Redesigning a minibinder against a Flavobacteriia Rieske domain protein

The target was a Rieske domain-containing protein from Flavobacteriia, with this sequence: MRKAFIISVLFIALSCASDDDARNNPFLVNLAFQVELNTNLPQYGALNFPGNFVVVNSGGLRGFVIYHPGNSQYFAYELSDPNHSPNECSKMTVSGITASCPCTDDNNEYSIFNGQPTQGGGQYGLKAYRVERSGNIIRVFN

The starting design was a 75-residue minibinder: QSFFEKIRRLIRFLRQNPNPTEDEFEQVIELMRIRYDEEMEEAEERGDEEYYEEVERFFRKKMRKLLRLLRKVLQ

Structure prediction before any mutation:
């Protein structure tokens, strides 16, 4: 019984380690970073309540949005448009559950709920970052 | 994460990559330029001339370093 549990845990860990396609994007370099968000601070307190997001302007390439849909889940996405190489117009803005690229040569929009394109002709979804919560600290990293 | 740390991380990405492509160099240069322009605008809005000059000197130094790294890779 305990041996079967250990084997199951090992398989889960190996699967997570091989999820390179979700984080590999030909337009965006894969930059290592770590940011800690203390949810006791006013700027991050909204993340304790379902349906809220916070834009964080540090970490990643152009910052990230972190979204709390509920059920102790957190999704973090890069704000550089995944269907552009970074340029002066390609940092996305977030309104509601939509991230939008302000570049005038496309109409790219994405859901921050699942990272998928909702408008525009881009092939790639949002570049996702890892999120882990321990007590009052949410850690976002790549 | 300070402006200086953000720039250092971008350069580290290139230094730790055994075979950086021209695309990767271009992307890092563009990201560095974007962050520099943003930081200089903020320093200007605050009227913080000492910080403005510090950021400018740091950026020039790091850009020279990056160009020397690029020259070594192309040789």
């Amino acid at each position: 019984m305990r041996k079967a549990f250990i084997i199951s845990v090992l398989f889960i860990a190996l699967s997570c380690a091989s999820d390179d396609d979700a984080r590999n994007n030909p337009f965006l370099v894969n930059l290592a970073f770590q940011v800690e968000l203390n949810t006791n601070l006013p700027q991050y307190g909204a993340l304790n309540f379902p349906g809220n997001f916070v834009v964080v302007n540090s970490g990643g390439l152009r910052g990230f949005v972190i979204y709390h849909p509920g059920n102790s889940q957190y999704f973090a996405y890069e704000l550089s448009d995944p269907n552009h190489s970074p340029n002066e117009c390609s940092k996305m803005t977030v309104s509601g559950i939509t991230a939008s690229c302000p570049c005038t040569d496309d109409n790219n929009e994405y859901s921050i709920f699942n990272g998928q394109p909702t408008q525009g002709g881009g092939q790639y979804g949002l570049k996702a970052y890892r999120v882990e919560r321990s007590g009052n600290i949410i850690r976002v990293f790549n | 994460q300070s402006f200086f740390e953000k720039i250092r991380r971008l350069i580290r990405f290139l230094r730790q990559n055994p075979n950086p492509t021209e695309d990767e160099f271009e992307q890092v240069i563009e990201l560095m330029r974007i962050r520099y322009d943003e930081e200089m605008e903020e320093a200007e809005e605050r009227g913080d001339e000492e910080y403005y000059e510090e950021v400018e000197r740091f950026f020039r130094k790091k850009m020279r370093k990056l160009l020397r790294l690029l020259r070594k890779v192309l040789q």

Every structure and binding outcome here was predicted, and none was measured.

The first round tried E24I/Q27N/R33G, and the binder was expected to bind far less tightly, with no reliable placement on the target. In the starting design, which remained the baseline, the binder's Gln27 hydrogen-bonded to the backbone of target Phe27 and Val29 and rested against Leu28, Val29 and Pro86. Binder Arg33 formed a salt bridge with target Glu88, while Glu24 only grazed Val29. Asparagine has less reach than glutamine and glycine can loosen a helix, but neither could be singled out.

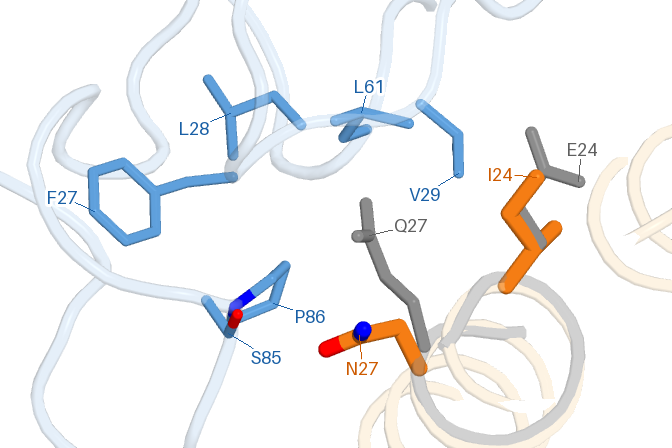
Q27N and E24I overlaid on the earlier pose near target Phe27, Val29 and Pro86, with old side chains gray, new ones orange and target residues blue. Each close-up shows one of several predicted models, with close polar atoms joined by dashes; only those that persist from model to model count as bonds in the text.

Round two assessed Q27S, which was predicted to underperform the baseline. Serine kept the hydrogen bond to target Phe27 but gave up the one to Val29, along with glutamine's packing. The binder also shifted, losing its salt bridges to target Glu88 and Arg62. Serine was probably too short to hold this loop as glutamine had.

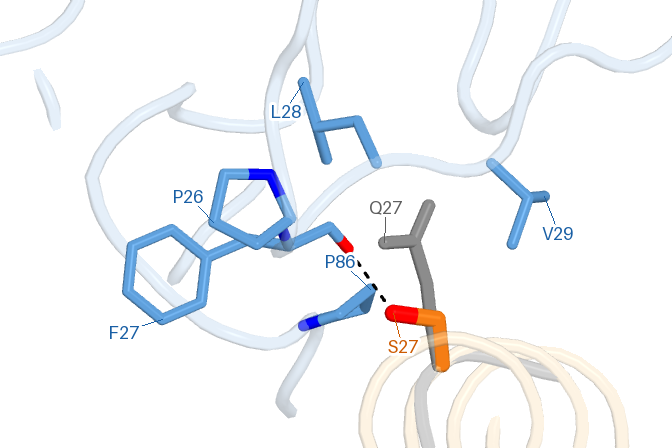
Q27S beside target Phe27, Leu28, Val29 and Pro86, with the old binder overlaid on the new pose.

With D37K in place, predicted binding was stronger, and this design became the baseline. The aspartate, on the binder's second helix, had made no lasting contact, whereas lysine formed a salt bridge with target Glu88. Binder Ile34 also settled against that glutamate. Replacing a negative charge with a long, positive side chain plausibly suited this acidic spot.

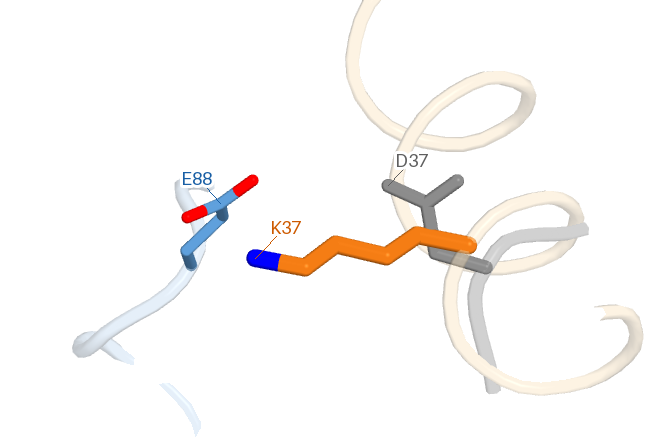
D37K and target Glu88.

With L10Q, the binder was expected to bind much less tightly, and the model could no longer place it with confidence. Leu10, on the binder's first helix, had packed against the target's Leu31. Glutamine is similar in size but ends in a polar amide, which suggests that this position needed a hydrophobic side chain.

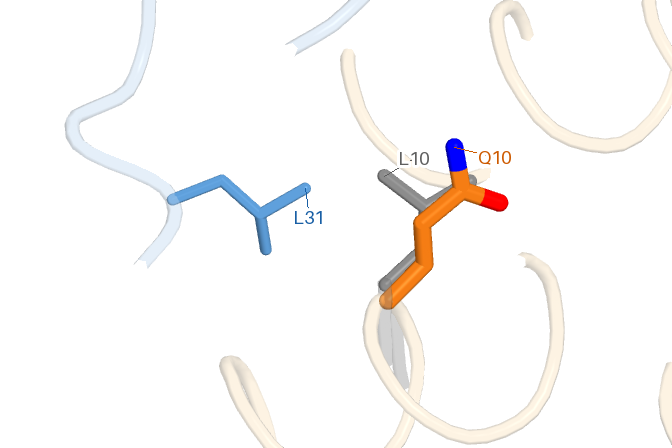
L10Q and target Leu31.

The next round assessed F13I/E30I/E38Q, which fell far below the baseline in the predictions and gave no dependable pose. Binder Phe13 had covered target Val29 and Asn30. The two glutamates had been only marginally in contact, Glu30 with target Pro86, Asn87 and Glu88, and Glu38 with Arg62. The mutations removed an aromatic ring and two charges at once, so the cause remained unclear.

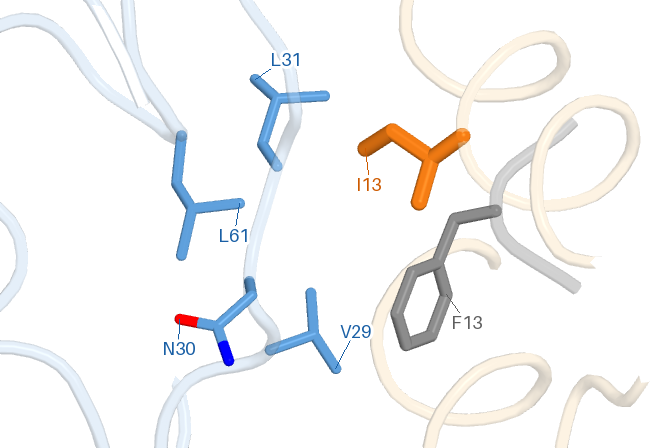
F13I near target Val29, Asn30, Leu31 and Leu61.

With E30L alone, modelled binding was weaker than for the baseline. Leucine packed against target Pro86, which glutamate had only brushed. However, binder Gln27 lost its own contact with that proline, despite gaining backbone hydrogen bonds nearby, and Ile34 came away from target Glu88. The new hydrophobic contact may have come at its neighbors' expense.

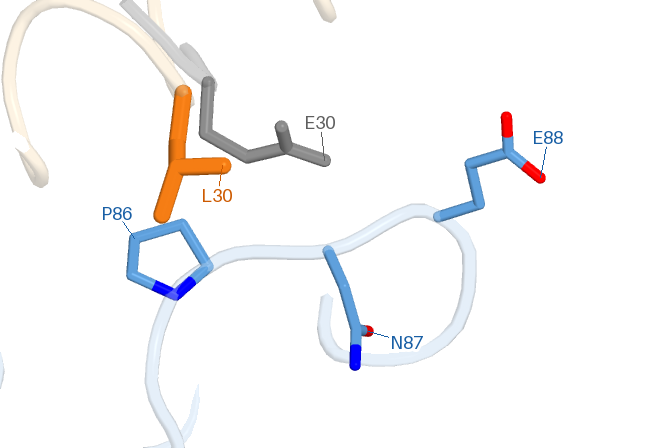
E30L beside target Pro86, Asn87 and Glu88.

With L31K, the binder was expected to bind far less tightly, and its position on the target became uncertain. The binder's Leu31, on the second helix, had sat against target Leu61 and Pro86. Lysine would bring a charge into that nonpolar patch, close to the positive target Arg62, which was probably costly.

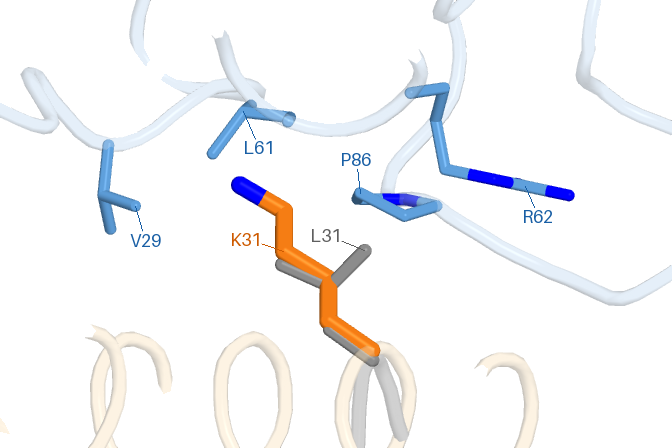
L31K overlaid on the earlier pose near target Val29, Leu61, Arg62 and Pro86.

Round eight assessed I34P, which was predicted to underperform the baseline by a wide margin, with no trustworthy pose. Binder Ile34 had lain against target Arg62, Asn87 and Glu88. Proline offers less reach and cannot donate the backbone hydrogen bond a helix relies on, so it likely disturbed both the contact and the helix carrying it.

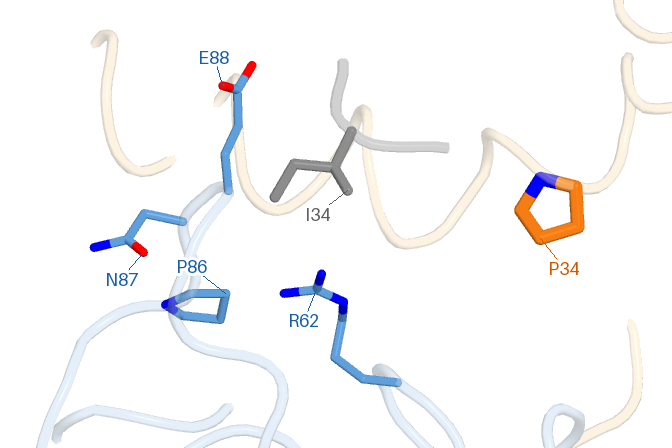
I34P overlaid on the earlier pose near target Arg62, Pro86, Asn87 and Glu88.

With K6Y in place, predicted binding was stronger, and the mutation joined D37K in the baseline. Lysine, on the first helix, had hardly reached target Asn57, while tyrosine hydrogen-bonded to the backbone of target Leu61. Binder Arg35 lost its bond to that same residue, and Arg9 gained one to the backbone of target Ala32. A rigid ring with a polar tip seemed a good match for the exposed loop backbone.

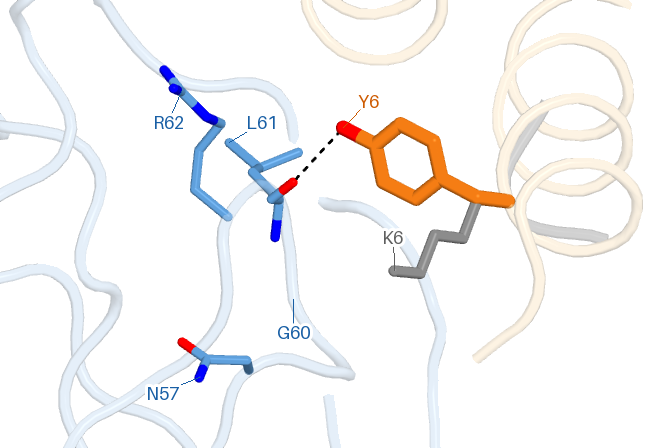
K6Y near target Asn57, Gly60, Leu61 and Arg62.

With E49P, the binder was expected to bind about as tightly as before, and the baseline stayed unchanged. Neither residue at this third-helix position made steady contact with the target, which may be why proline was tolerated here. The hydrogen bond from binder Arg9 to target Ala32 disappeared at no evident cost.

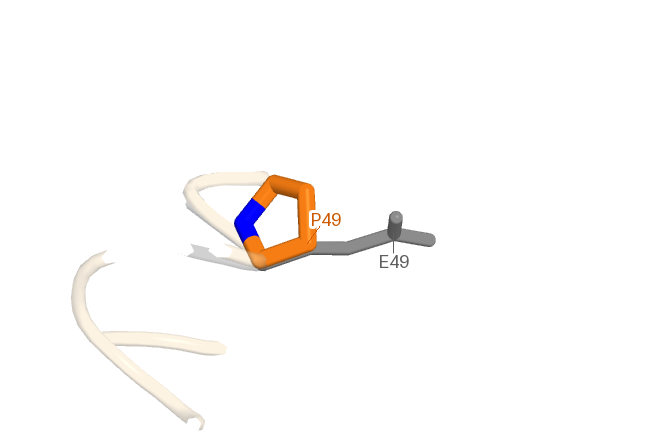
E49P, with the old binder overlaid on the new pose and no target residue close enough to draw.

Round eleven assessed R9L/F13T/K37Y, which performed like the baseline in the predictions and was not kept. Binder Leu9 retained arginine's packing against target Leu31 but not its bond to Ala32. Thr13 also touched target Leu31, while giving up phenylalanine's contacts with Val29 and Asn30, and Tyr37 lost the Glu88 salt bridge. New contacts from binder Tyr6 and Gln27 may have compensated. In this combination, neither the ring at 13 nor the charge at 37 was essential.

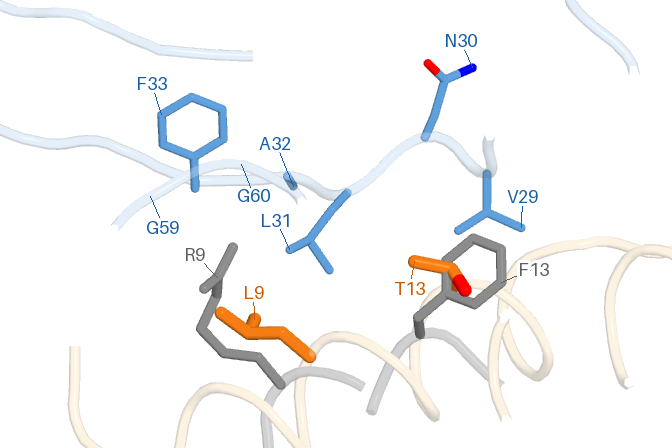
R9L and F13T near target Val29, Asn30, Leu31 and Ala32.

With Y6H/R9A/I34L in place, predicted binding was stronger, and all three entered the baseline. Binder His6 hydrogen-bonded to the backbone of target Gly60 as well as Leu61. Ala9 still touched target Leu31, though the Ala32 bond was gone. Leu34 kept isoleucine's contacts and added target Pro86, perhaps because leucine branches farther from the backbone. Binder Glu38 also regained its salt bridge with target Arg62, and Gln1 bonded to the Gly59 backbone. The gain could not be assigned to any one mutation.

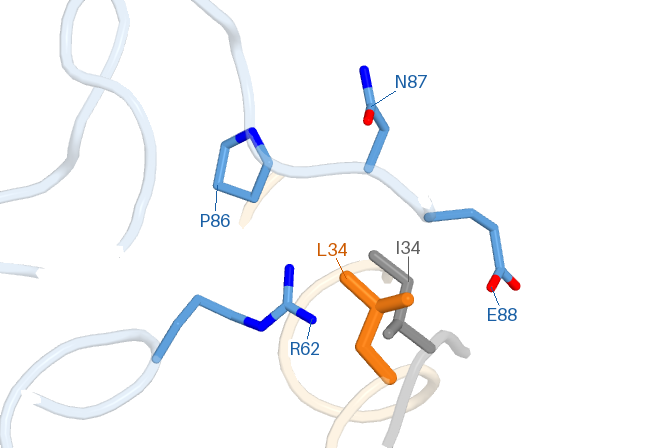
I34L beside target Arg62, Pro86, Asn87 and Glu88.

With Q27Y, the binder was expected to bind less tightly. Tyrosine preserved the backbone hydrogen bonds to target Phe27 and Val29, and traded packing on Leu28 for packing on Phe27. The contacts did not clearly explain the drop, although the bulky ring may have fitted the loop less comfortably than glutamine.

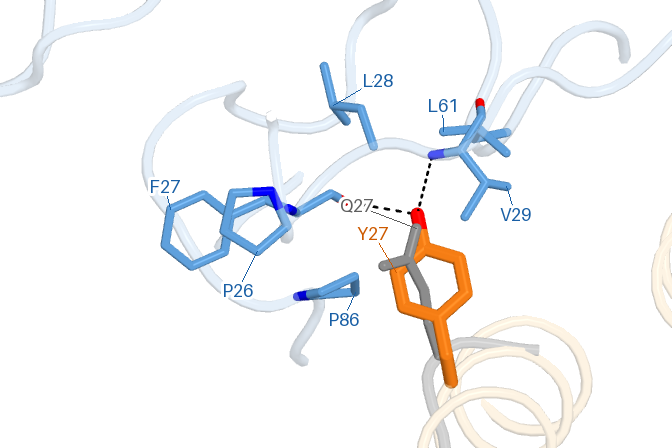
Q27Y beside target Phe27, Leu28, Val29 and Pro86.

The following round assessed E22R, which was predicted to match the baseline and was left out. Although position 22 lay on the binder's second helix, neither side chain engaged the target consistently, so the charge reversal presumably had little to act on.

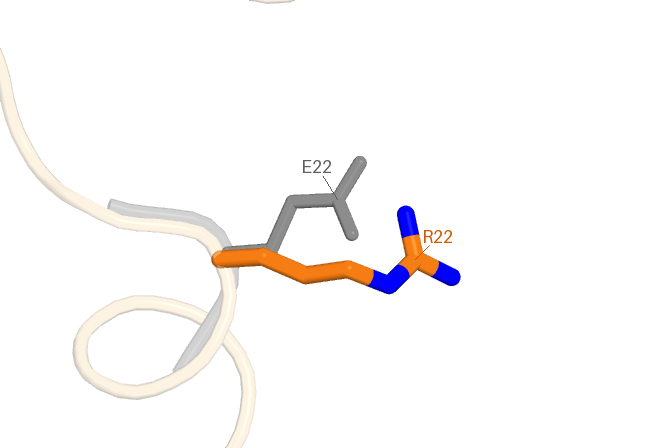
E22R, with no target residue close enough to draw.

With F13N/L31Q/L34Y in place, modelled binding was far weaker, and no convincing pose emerged. Binder Phe13 had contacted target Val29 and Asn30, while the two leucines had together covered target Leu61, Arg62 and the stretch from Pro86 to Glu88. Two hydrophobic side chains became amides and another grew much larger. The result echoed L31K, though any of the three could have contributed.

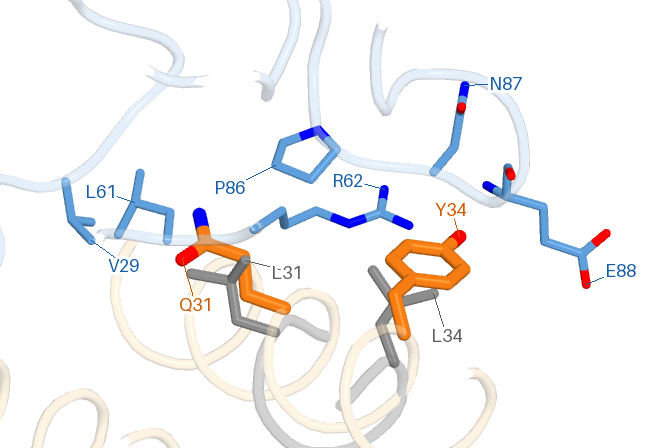
L34Y and L31Q near target Leu61, Arg62, Pro86 and Glu88.

With R33K, the binder was expected to bind just as tightly, and the baseline kept its arginine. Binder Arg33 had formed a salt bridge with target Glu88, but lysine made no stable contact. That bridge appeared dispensable, possibly because binder Lys37 paired with the same glutamate.

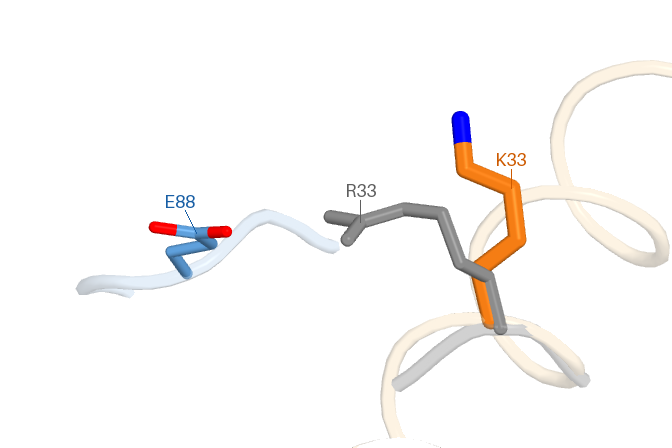
R33K and target Glu88.

Round seventeen assessed H6F/L31Y/E38D, which was predicted to perform like the baseline and was not adopted. Binder Phe6 replaced histidine's hydrogen bonds with packing on target Leu31 and Leu61. Tyr31 kept leucine's contacts, reached target Val29, and hydrogen-bonded to Ser80 and the Phe27 backbone, while binder Gln27 lost its bond to Phe27. The shorter Asp38 scarcely reached target Arg62. Gains and losses may have cancelled, but position 31 evidently had room for a ring.

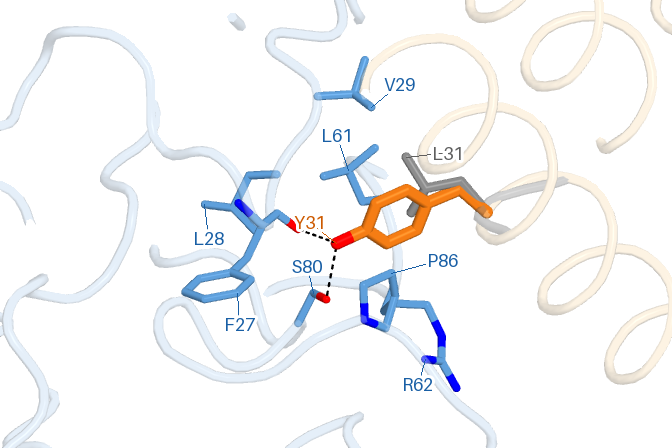
L31Y near target Phe27, Leu61, Ser80 and Pro86, with the old binder overlaid on the new pose.

With L10F/L34I/E38R in place, predicted binding was weaker than for the baseline. Binder Phe10 added target Leu61 to its contact with Leu31, but Ile34 lost touch with Pro86. Arg38 gave up glutamate's salt bridge with target Arg62 and brought a positive charge close to Lys91. Repulsion was a plausible cause, although no round tested it separately.

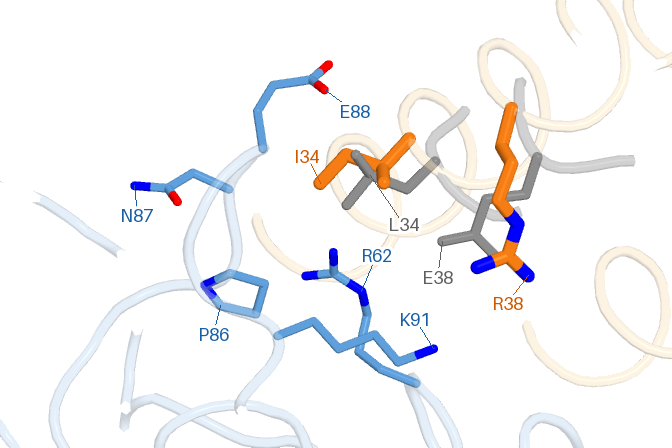
L34I and E38R near target Arg62, Pro86, Glu88 and Lys91.

With A9N/R12N/F13M, the binder was expected to bind more tightly, and the three mutations were kept. The pose shifted, with binder Asn9 hydrogen-bonding to the backbone of target Ser58 where alanine had touched Leu31. Met13 lay against target Leu31, Phe33 and Gly60, in place of phenylalanine's Val29 and Asn30, while position 12 stayed out of steady contact. Binder Glu5 and His6 met target Ser58, and Leu10 moved from target Leu31 to Leu61. Flexible methionine and the new hydrogen bond may together have helped reseat the first helix.

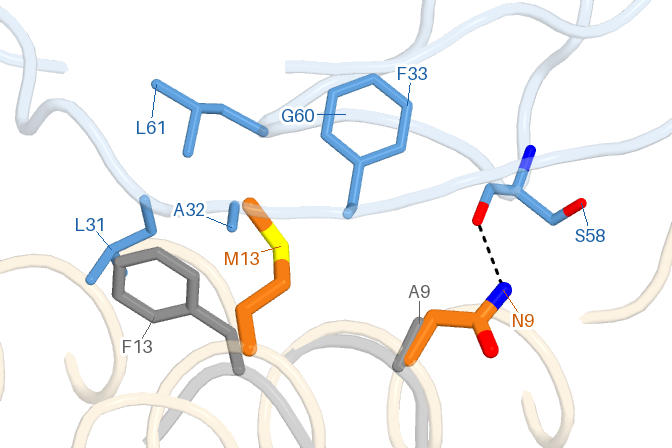
F13M and A9N near target Leu31, Phe33, Ser58 and Gly60, with the old binder overlaid on the new pose.

That design was the best overall. It carried K6H/R9N/R12N/F13M/I34L/D37K relative to the start and was predicted to bind far better, with a confidently modelled interface.

Its sequence was: QSFFEHIRNLINMLRQNPNPTEDEFEQVIELMRLRYKEEMEEAEERGDEEYYEEVERFFRKKMRKLLRLLRKVLQ

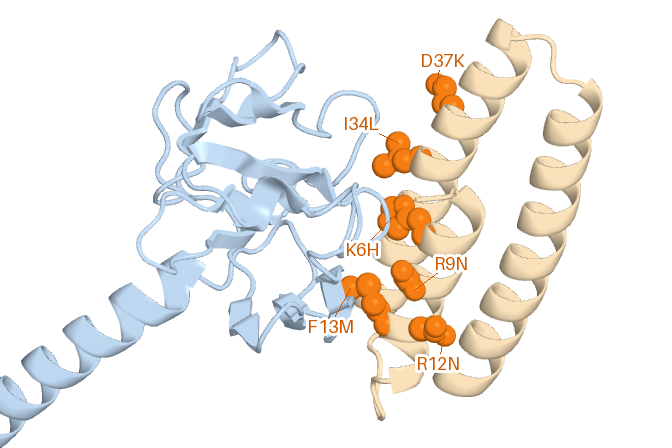
The whole final complex, with the target pale blue, the binder pale orange and side chains that differ from the start as orange spheres.

The predictions favored a binder that laid two helices across a site made mostly of loops. Hydrophobic side chains formed the center: Leu10 against target Leu61, Met13 against target Leu31 and Phe33, and binder Leu31 and Leu34 over target Arg62 and Pro86. A polar residue at 10, a charge at 31 or a proline at 34 each brought a large predicted loss, whereas tyrosine at 31 was tolerated in combination.

Around that center, the predictions favored side chains that could hydrogen-bond to the target's backbone. Binder Gln27 reached target Phe27 and Val29 and did better than either serine or tyrosine, while His6 and Asn9 bonded to target Leu61 and Ser58. At the edge, the favored arrangement paired opposite charges, with binder Lys37 facing target Glu88 and binder Glu38 facing target Arg62 and Lys91, although both bridges could be lost in some combinations without a predicted cost. The predictions argued against leucine at 30 and, less certainly, against a positive charge at 38.